Nanobody variants against a TusA family sulfurtransferase from Wenzhouxiangella

Cys26 is the most distinctive residue of this site: it is the cysteine of the Cys-Pro motif that marks the TusA family, whose members handle sulfur. It sits in a loop beside Asp25 and Pro27. Next to that loop lies a helical surface that mixes apolar side chains (Ala30, Leu31, Leu54, Ile61, Leu62, Leu66) with charged ones (Arg34, Asp58, Arg65). A binder here has to cover greasy patches and answer charges of both signs.

The target is a sulfurtransferase TusA family protein, possibly one domain of a longer chain.

Target sequence: MKTPPGSPANTDPEFDRQLDVRGQDCPVPALQARRCLDAMTAGQVLEVLATDPLAELDLQILCERLGHELLAARERAGELAIRIRVSGSRRAGAG

The binder is a nanobody, a single antibody domain that makes its contacts through three loops, CDR1 to CDR3. Residues are numbered sequentially along each chain, not by an antibody scheme.

Starting nanobody: QVQLQESGGGLVQPGGSLRLSCAASGDVSSIYYMGWYRQSPGKQRELVATIYSNGIIYHVYSVKGRFTISRENAKNAWYLQMNSLKPEDTGVYYCHAVTWDFDDSWGQGTQVTVSS

Modelled complex:
Amino acid sequence: MKTPPGSPANTDPEFDRQLDVRGQDCPVPALQARRCLDAMTAGQVLEVLATDPLAELDLQILCERLGHELLAARERAGELAIRIRVSGSRRAGAG
Amino acid sequence: QVQLQESGGGLVQPGGSLRLSCAASGDVSSIYYMGWYRQSPGKQRELVATIYSNGIIYHVYSVKGRFTISRENAKNAWYLQMNSLKPEDTGVYYCHAVTWDFDDSWGQGTQVTVSS
């Protein structure tokens, strides 16, 4: 999507893909987020919409384990919006 | 990888009890979460109970007070104790494991039939 010439007011670049898992219980949000992230290109951003409060913890663990970057987590009215940037390098399974 | 094998299913009368077992093998230290699911004929697989590696437990409302999930670390085994069984508990029960990397594995299932 591109804005027409004559530049409208700035809008924040948000994300490249959105995954809506509101109403889904742990561990589904993180399992589906992993599938999305695995299919995305390094540098792209996934936004995950969730309502299970444990989803943020699971996504933190996912990012630490797989080397992705958790950019932001916002909560409004019981809904979470979590943004994750895909890493170009996966962590090896070394301990 | 984690491999799972359920056992303990069978035929039982209403009000009876069964204990299901799930034996895990392979990379069992990678398990973050274990769950029991069930599937009745013609329905989708549904969550019954979960236990996390830190010991937190959840049971769905329909089985709360009747079913208990537990873990025996020395045997790499998880259990579902099912008491006060009802005909609506009939179905195939599956063990489900999720690793810290958020890969999952399913067992093959064990049949539970509650009828007179």

Structures and outcomes alike are computed, not measured: every ranking below rests on a predicted complex, and whether any of these nanobodies really binds is unknown.

In the starting model, nanobody Tyr32 (CDR1) hydrogen-bonded to target Asp58 and packed on Ile61, while Tyr33 lay on Pro27. The rest of the interface came from CDR3. Val98 covered Pro27 and Leu31, Trp100 covered Ile61 and Arg65, and Phe102 sat among Ala30, Asp58, Ile61 and Leu62. Asp101 and Asp103 formed salt bridges with Arg65 and Arg34, and Asp104 lay against Leu31.

The first variant carried D101Y, in CDR3. It scored above the starting design and became the best design so far. Asp101 had paired its charge with target Arg65, and its backbone had hydrogen-bonded to Arg34. Tyr101 kept the backbone bond but gave up the salt bridge, packing instead on Arg65, Leu66 and Gly93. A likely reason is that the larger aromatic ring covers surface, including apolar Leu66, that a short acid cannot.

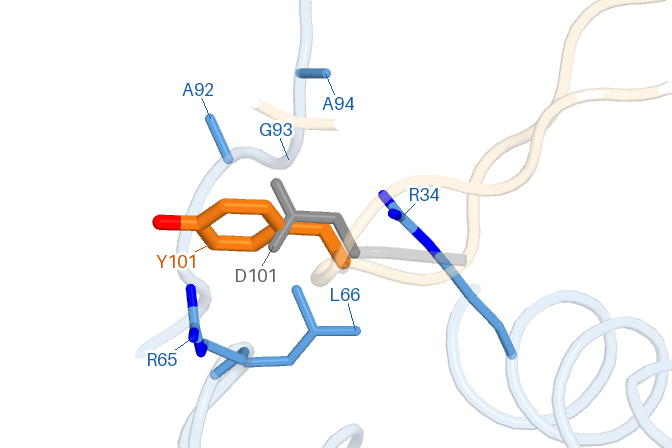
Close-up of D101Y, with the old side chain in gray, the new one in orange and target residues, including Arg34, Arg65 and Leu66, in blue. These views use one predicted model apiece and draw its polar contacts as dashes; a bond that most other predictions lack is treated as absent in the text.

N54S changed a CDR2 residue. The calculation put this variant level with the best design so far, which was kept with Asn54. Neither Asn54 nor Ser54 made a steady contact with the target. Swapping one small polar side chain for another, away from the interface, would be expected to matter little.

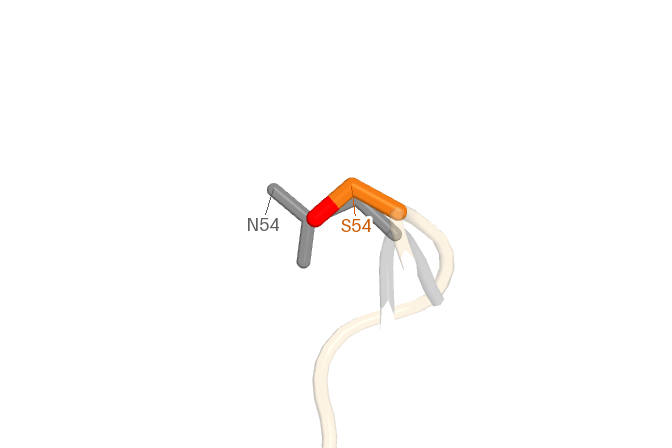
Close-up of N54S, where no target residue is close enough to be drawn.

S53V + W100Y paired a CDR2 mutation with one in CDR3. Computed binding went up, and the variant became the best design so far. Position 53 touched nothing on the target before or after. Trp100 had packed on target Ile61 and Arg65; Tyr100 kept only Arg65. Elsewhere, nanobody Tyr33 gained a hydrogen bond to Asp58 and packed against it. That new polar contact may outweigh the lost packing on Ile61, but the two mutations came together and their shares can't be separated.

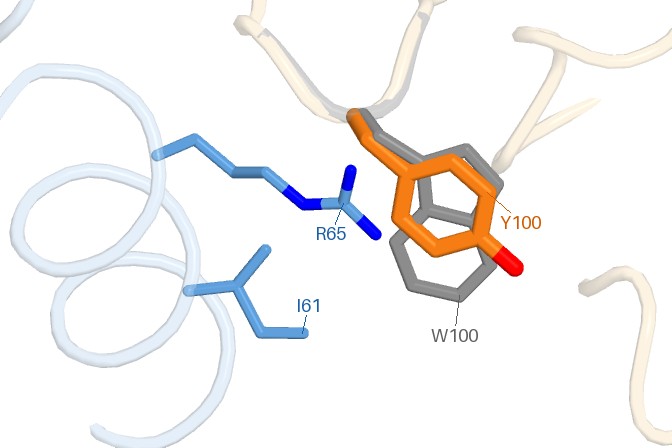
Close-up of W100Y, with target residues Ile61 and Arg65.

D104T replaced an acid near the end of CDR3. This variant scored far below the best design so far and was dropped. Thr104 still packed on target Leu31, as Asp104 had, so the direct contact doesn't explain the drop. Two neighbors did lose ground: Tyr33 no longer packed on Cys26, nor Val98 on Pro27. Threonine has no charge, and loss of the negative charge near an arginine-rich stretch of the target is a possible cause, though the model showed no salt bridge from Asp104.

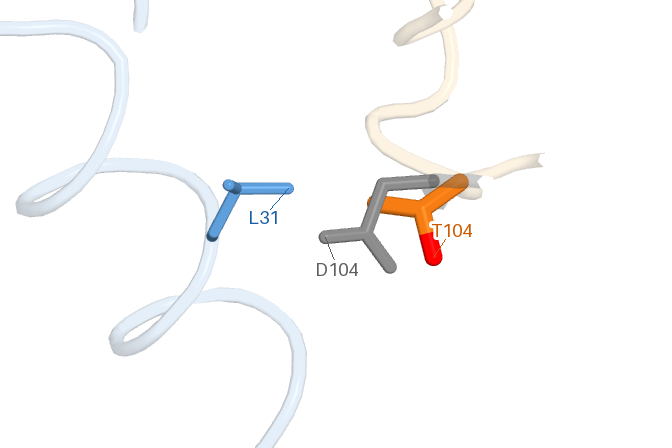
Close-up of D104T, with target residue Leu31.

D104G removed the side chain at the same position altogether. It too was strongly disfavored by the calculation, and Asp104 stayed. Gly104 made no steady contact with the target, so the packing on Leu31 was gone, and Tyr33 again lost its contact with Cys26. Glycine, like threonine, lacks the acid's charge, which fits the same tentative explanation.

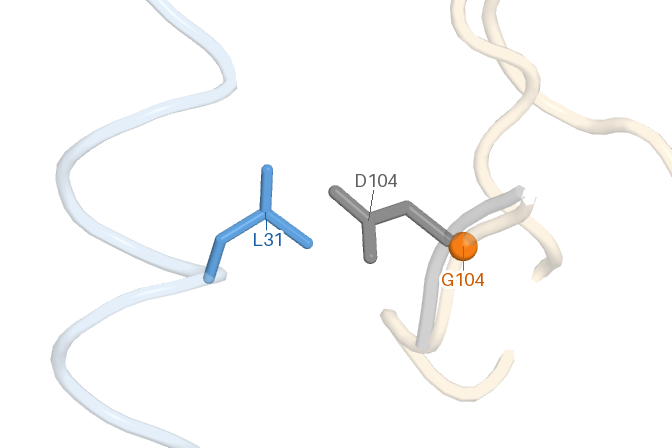
Close-up of D104G, with target residue Leu31.

V98A trimmed a side chain at the start of CDR3. Computed binding went down by a large margin, so Val98 was retained. In the best design so far, Val98 packed on target Pro27 and Leu31. With Ala98 the prediction settled on no trustworthy placement of the nanobody, so there are no new contacts to compare. Alanine is also apolar but smaller, and probably fills too little of the space against Pro27 and Leu31.

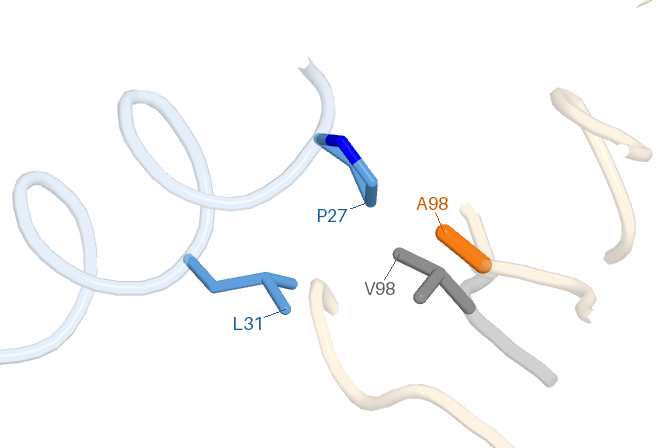
Close-up of V98A, with target residues Pro27 and Leu31.

Y52F took the hydroxyl off a CDR2 tyrosine. The variant scored about the same as the best design so far, and Tyr52 was kept. Tyr52 had packed on target Leu54, whereas Phe52 made no steady contact. Losing that packing without a change in rank suggests that it contributed little by itself.

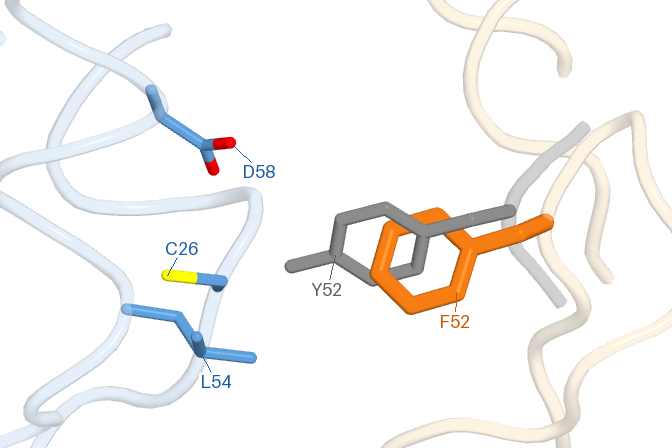
Close-up of Y52F, with target residues Cys26, Leu54 and Asp58.

Y33F + Y100W altered CDR1 and CDR3 at once. This variant scored below the best design so far and was not carried forward. Tyr33 had packed on target Cys26, Pro27 and Asp58 and hydrogen-bonded to Asp58; Phe33 kept only Pro27. Trp100 packed on Ile61 as well as Arg65. Other contacts moved too. Nanobody Tyr52 reached Asp58, and Tyr58 reached Cys26 and hydrogen-bonded to target Asp52, but Val98 lost Pro27 and Asp104 lost Leu31. Phenylalanine has no hydroxyl with which to bond Asp58, a plausible source of the loss, though this pair alone can't assign it.

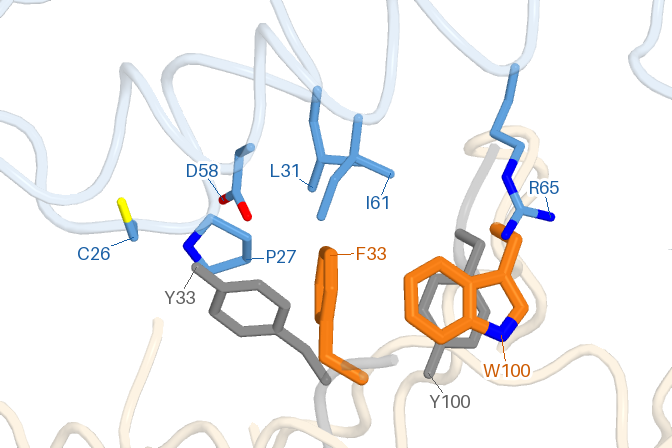
Close-up of Y33F + Y100W, with target residues including Pro27, Asp58, Ile61 and Arg65.

Y101D put aspartate back at position 101, now in a nanobody that also carried Val53 and Tyr100. The calculation ranked it far below the best design so far, and Tyr101 remained. Tyr101 had packed on target Arg65 and Leu66 while its backbone hydrogen-bonded to Arg34. The model with Asp101 gave no dependable pose. The result agrees with the earlier comparison at this position: the aromatic ring seems to be worth more here than the acid's charge.

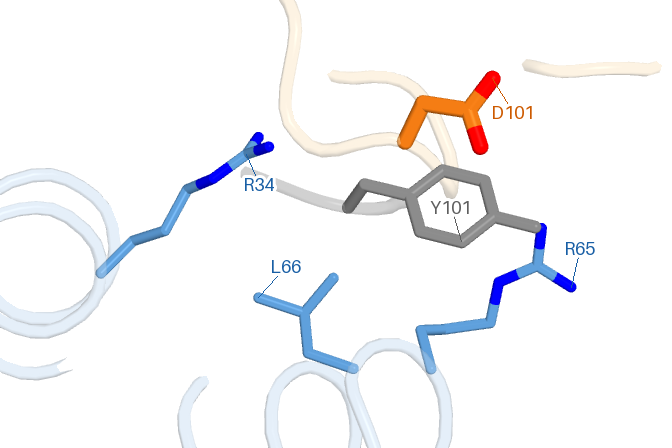
Close-up of Y101D, with target residues Arg34, Arg65 and Leu66.

Y33F was then tried alone. It scored below the best design so far, so Tyr33 stayed. Phe33 packed on target Pro27 and Leu31 but lost Cys26 and both contacts with Asp58. Nanobody Tyr52 now packed on Asp58, Ile56 on Leu54 and Tyr58 on Cys26, while Val98 again lost Pro27 and Asp104 lost Leu31. This variant isolates the mutation: the loss appears without any change at position 100, and the missing hydroxyl opposite Asp58 is the simplest explanation.

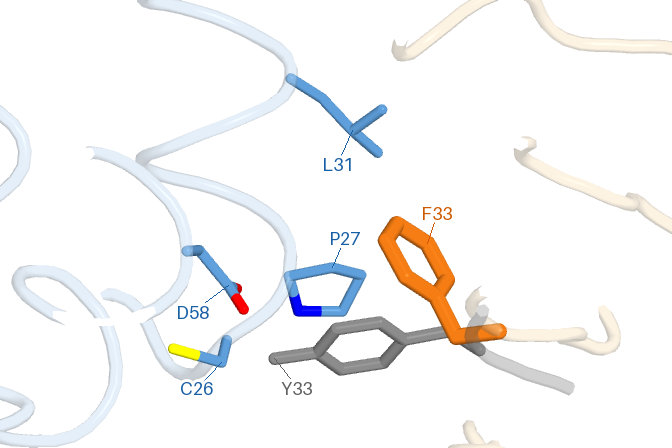
Close-up of Y33F, with target residues Cys26, Pro27, Leu31 and Asp58.

F102D placed an acid in the middle of CDR3. Computed binding went down sharply, and Phe102 was kept. That ring had packed on target Ala30, Arg34, Asp58, Ile61 and Leu62, more target residues than any other nanobody side chain touched. No reliable arrangement was predicted for Asp102. A small charged group is a poor replacement for an aromatic ring among so many apolar neighbors, which probably accounts for the result.

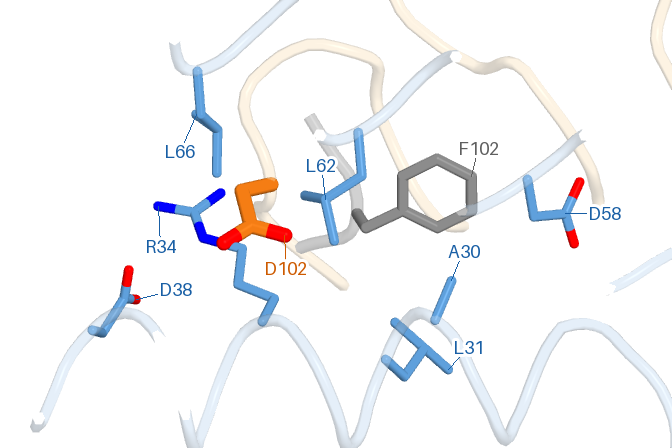
Close-up of F102D, the variant laid onto the earlier design's pose, with target residues including Ala30, Arg34, Asp58 and Leu62.

Y58D changed a tyrosine at the far end of CDR2. It was heavily disfavored by the calculation, and Tyr58 was retained. Tyr58 had hydrogen-bonded to target Asp25 and packed against it. The prediction for Asp58 of the nanobody gave no pose to rely on. An acid facing Asp25 would set two negative charges against each other, a likely reason for the fall.

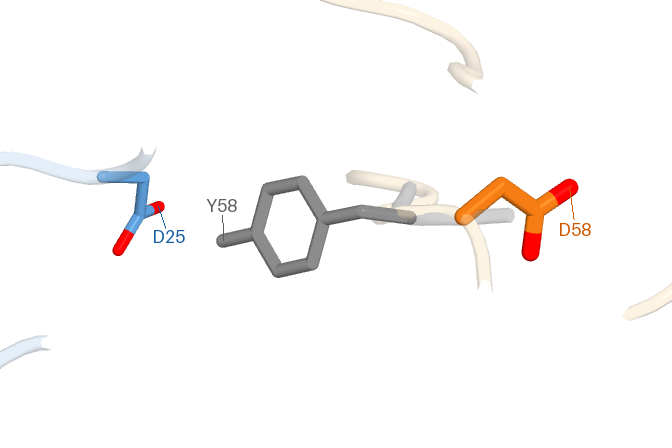
Close-up of Y58D, with target residue Asp25.

Y52R brought a positive charge into CDR2. This variant scored far above its predecessor and became the best design so far. Arg52 still packed on target Leu54, as Tyr52 had, and added a salt bridge with Asp58. Nanobody Ile56 also came to pack on Leu54. The opposite charges of Arg52 and Asp58 offer a natural explanation, particularly as losing the Leu54 contact in Y52F had made no difference.

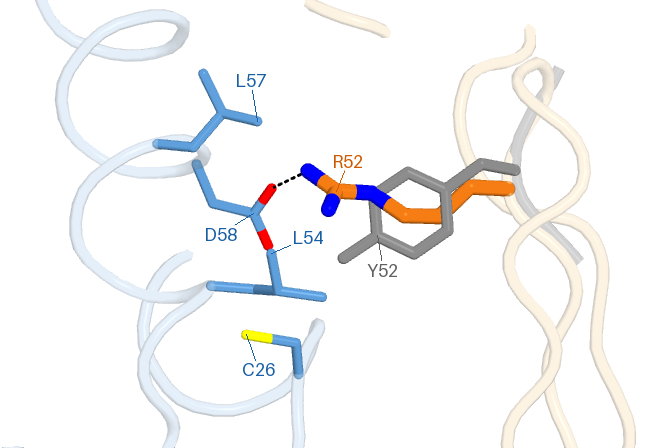
Close-up of Y52R, with target residues Cys26, Leu54, Leu57 and Asp58.

Y100F + D103Y made two changes in CDR3. The variant ranked level with the best design so far, which was left unchanged. Phe100 packed on target Arg65 just as Tyr100 had. Asp103 lost its salt bridge with Arg34, and Tyr103 packed on Arg34 and Gly93 instead. Around them, the backbone hydrogen bond to Arg34 passed from Tyr101 to Phe102, and Asp104 formed a salt bridge with Arg35. Gains and losses seem to have balanced, but the pair doesn't show what either mutation does alone.

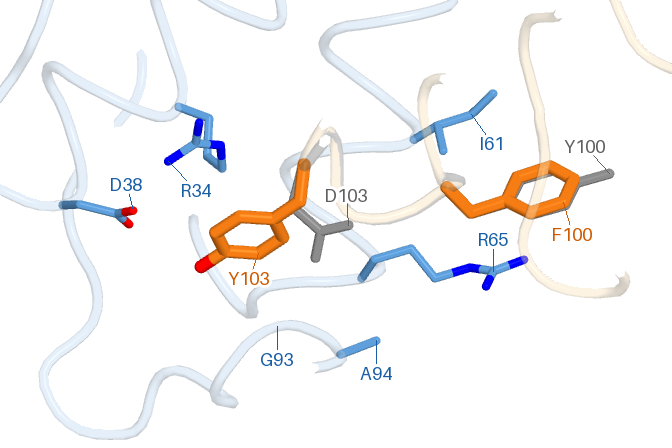
Close-up of Y100F + D103Y, with target residues including Arg34, Ile61, Arg65 and Gly93.

R52Y + Y101L restored the earlier tyrosine in CDR2 and changed CDR3 as well. It scored far below the best design so far and was dropped. Tyr52 packed on target Leu54 but had no salt bridge with Asp58. Leu101 kept the backbone hydrogen bond to Arg34 and the packing on Arg65, but not the contact with Leu66. Since Y52R alone had brought a large gain, undoing it could account for much of the loss. What Leu101 added or cost remains unresolved.

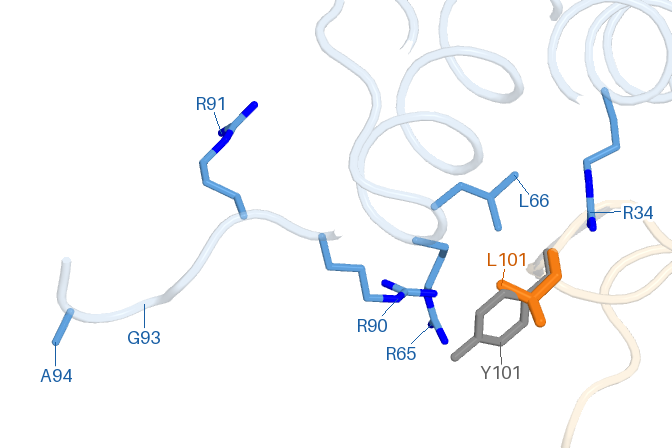
Close-up of Y101L, with target residues including Arg34, Arg65, Leu66 and Gly93.

Y32I + D104G combined a CDR1 mutation with one already seen in CDR3. The calculation disfavored this variant, plainly though not by a large margin, and neither change was kept. Tyr32 had hydrogen-bonded to target Asp58 and packed on Ile61; Ile32 made no steady contact, and neither did Gly104. Nanobody Tyr58 shifted its hydrogen bond from Asp25 to Asp52. Isoleucine cannot make the side-chain hydrogen bond to Asp58, which may have hurt, but D104G had been costly by itself, so the part played by Y32I is uncertain.

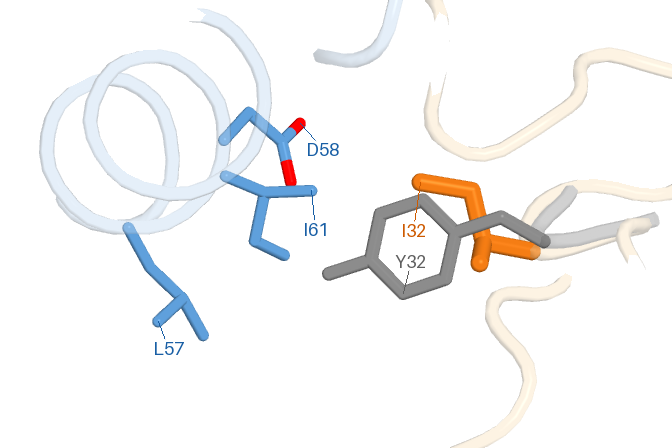
Close-up of Y32I, with target residues Leu57, Asp58 and Ile61.

I56L exchanged one apolar CDR2 side chain for another. The variant scored about the same as the best design so far, and Ile56 stayed. Ile56 had packed on target Leu54, while Leu56 made only marginal contact with it. The two side chains are alike in size and polarity, which fits the lack of change.

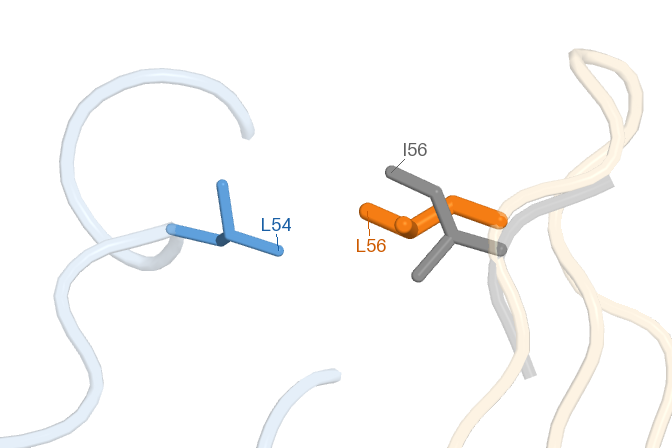
Close-up of I56L, with target residue Leu54.

The overall best is therefore the variant that gained Arg52, which carries Y52R, S53V, W100Y and D101Y. It ranked far above the starting nanobody, with a confidently predicted interface.

Best nanobody: QVQLQESGGGLVQPGGSLRLSCAASGDVSSIYYMGWYRQSPGKQRELVATIRVNGIIYHVYSVKGRFTISRENAKNAWYLQMNSLKPEDTGVYYCHAVTYYFDDSWGQGTQVTVSS

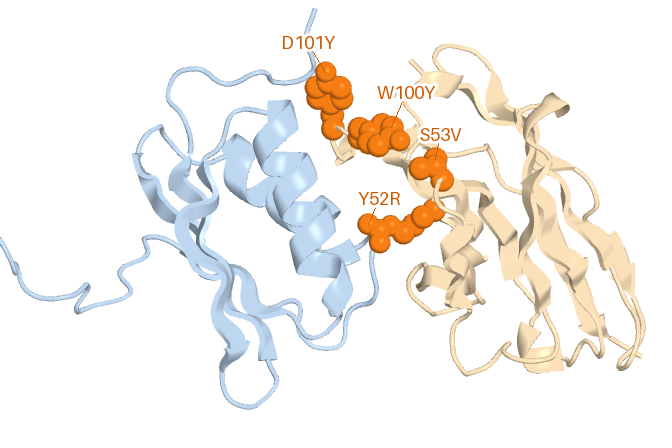
The whole final complex, with the target in pale blue, the nanobody in pale orange and the side chains that differ from the start as orange spheres.

What the predictions favor against this target is an aromatic and apolar core with well-placed charges around it. In CDR3, Phe102 fills the apolar patch around Ala30, Ile61 and Leu62, and Val98 covers Pro27 and Leu31; an acid at 102 or a smaller side chain at 98 was costly. Position 101 favors tyrosine over aspartate, in two separate comparisons, while leucine was never tested alone. At 104 aspartate was preferred to both threonine and glycine, although its contacts don't fully explain why.

Target Asp58 calls for partners that can hydrogen-bond or carry a positive charge. Arg52 gave the clearest gain, and Tyr33 was better than phenylalanine. Tyr32 also bonds to Asp58, but its worth was never isolated. Near Asp25, position 58 favors tyrosine, and an acid there should be avoided.

Other positions look more forgiving or remain open. Serine at 54 and leucine at 56 changed little. An aromatic residue at 100 packs on Arg65 in every version modelled, but the separate effects of changes at 53, 100 and 103 are unknown, because each was tried only alongside another mutation.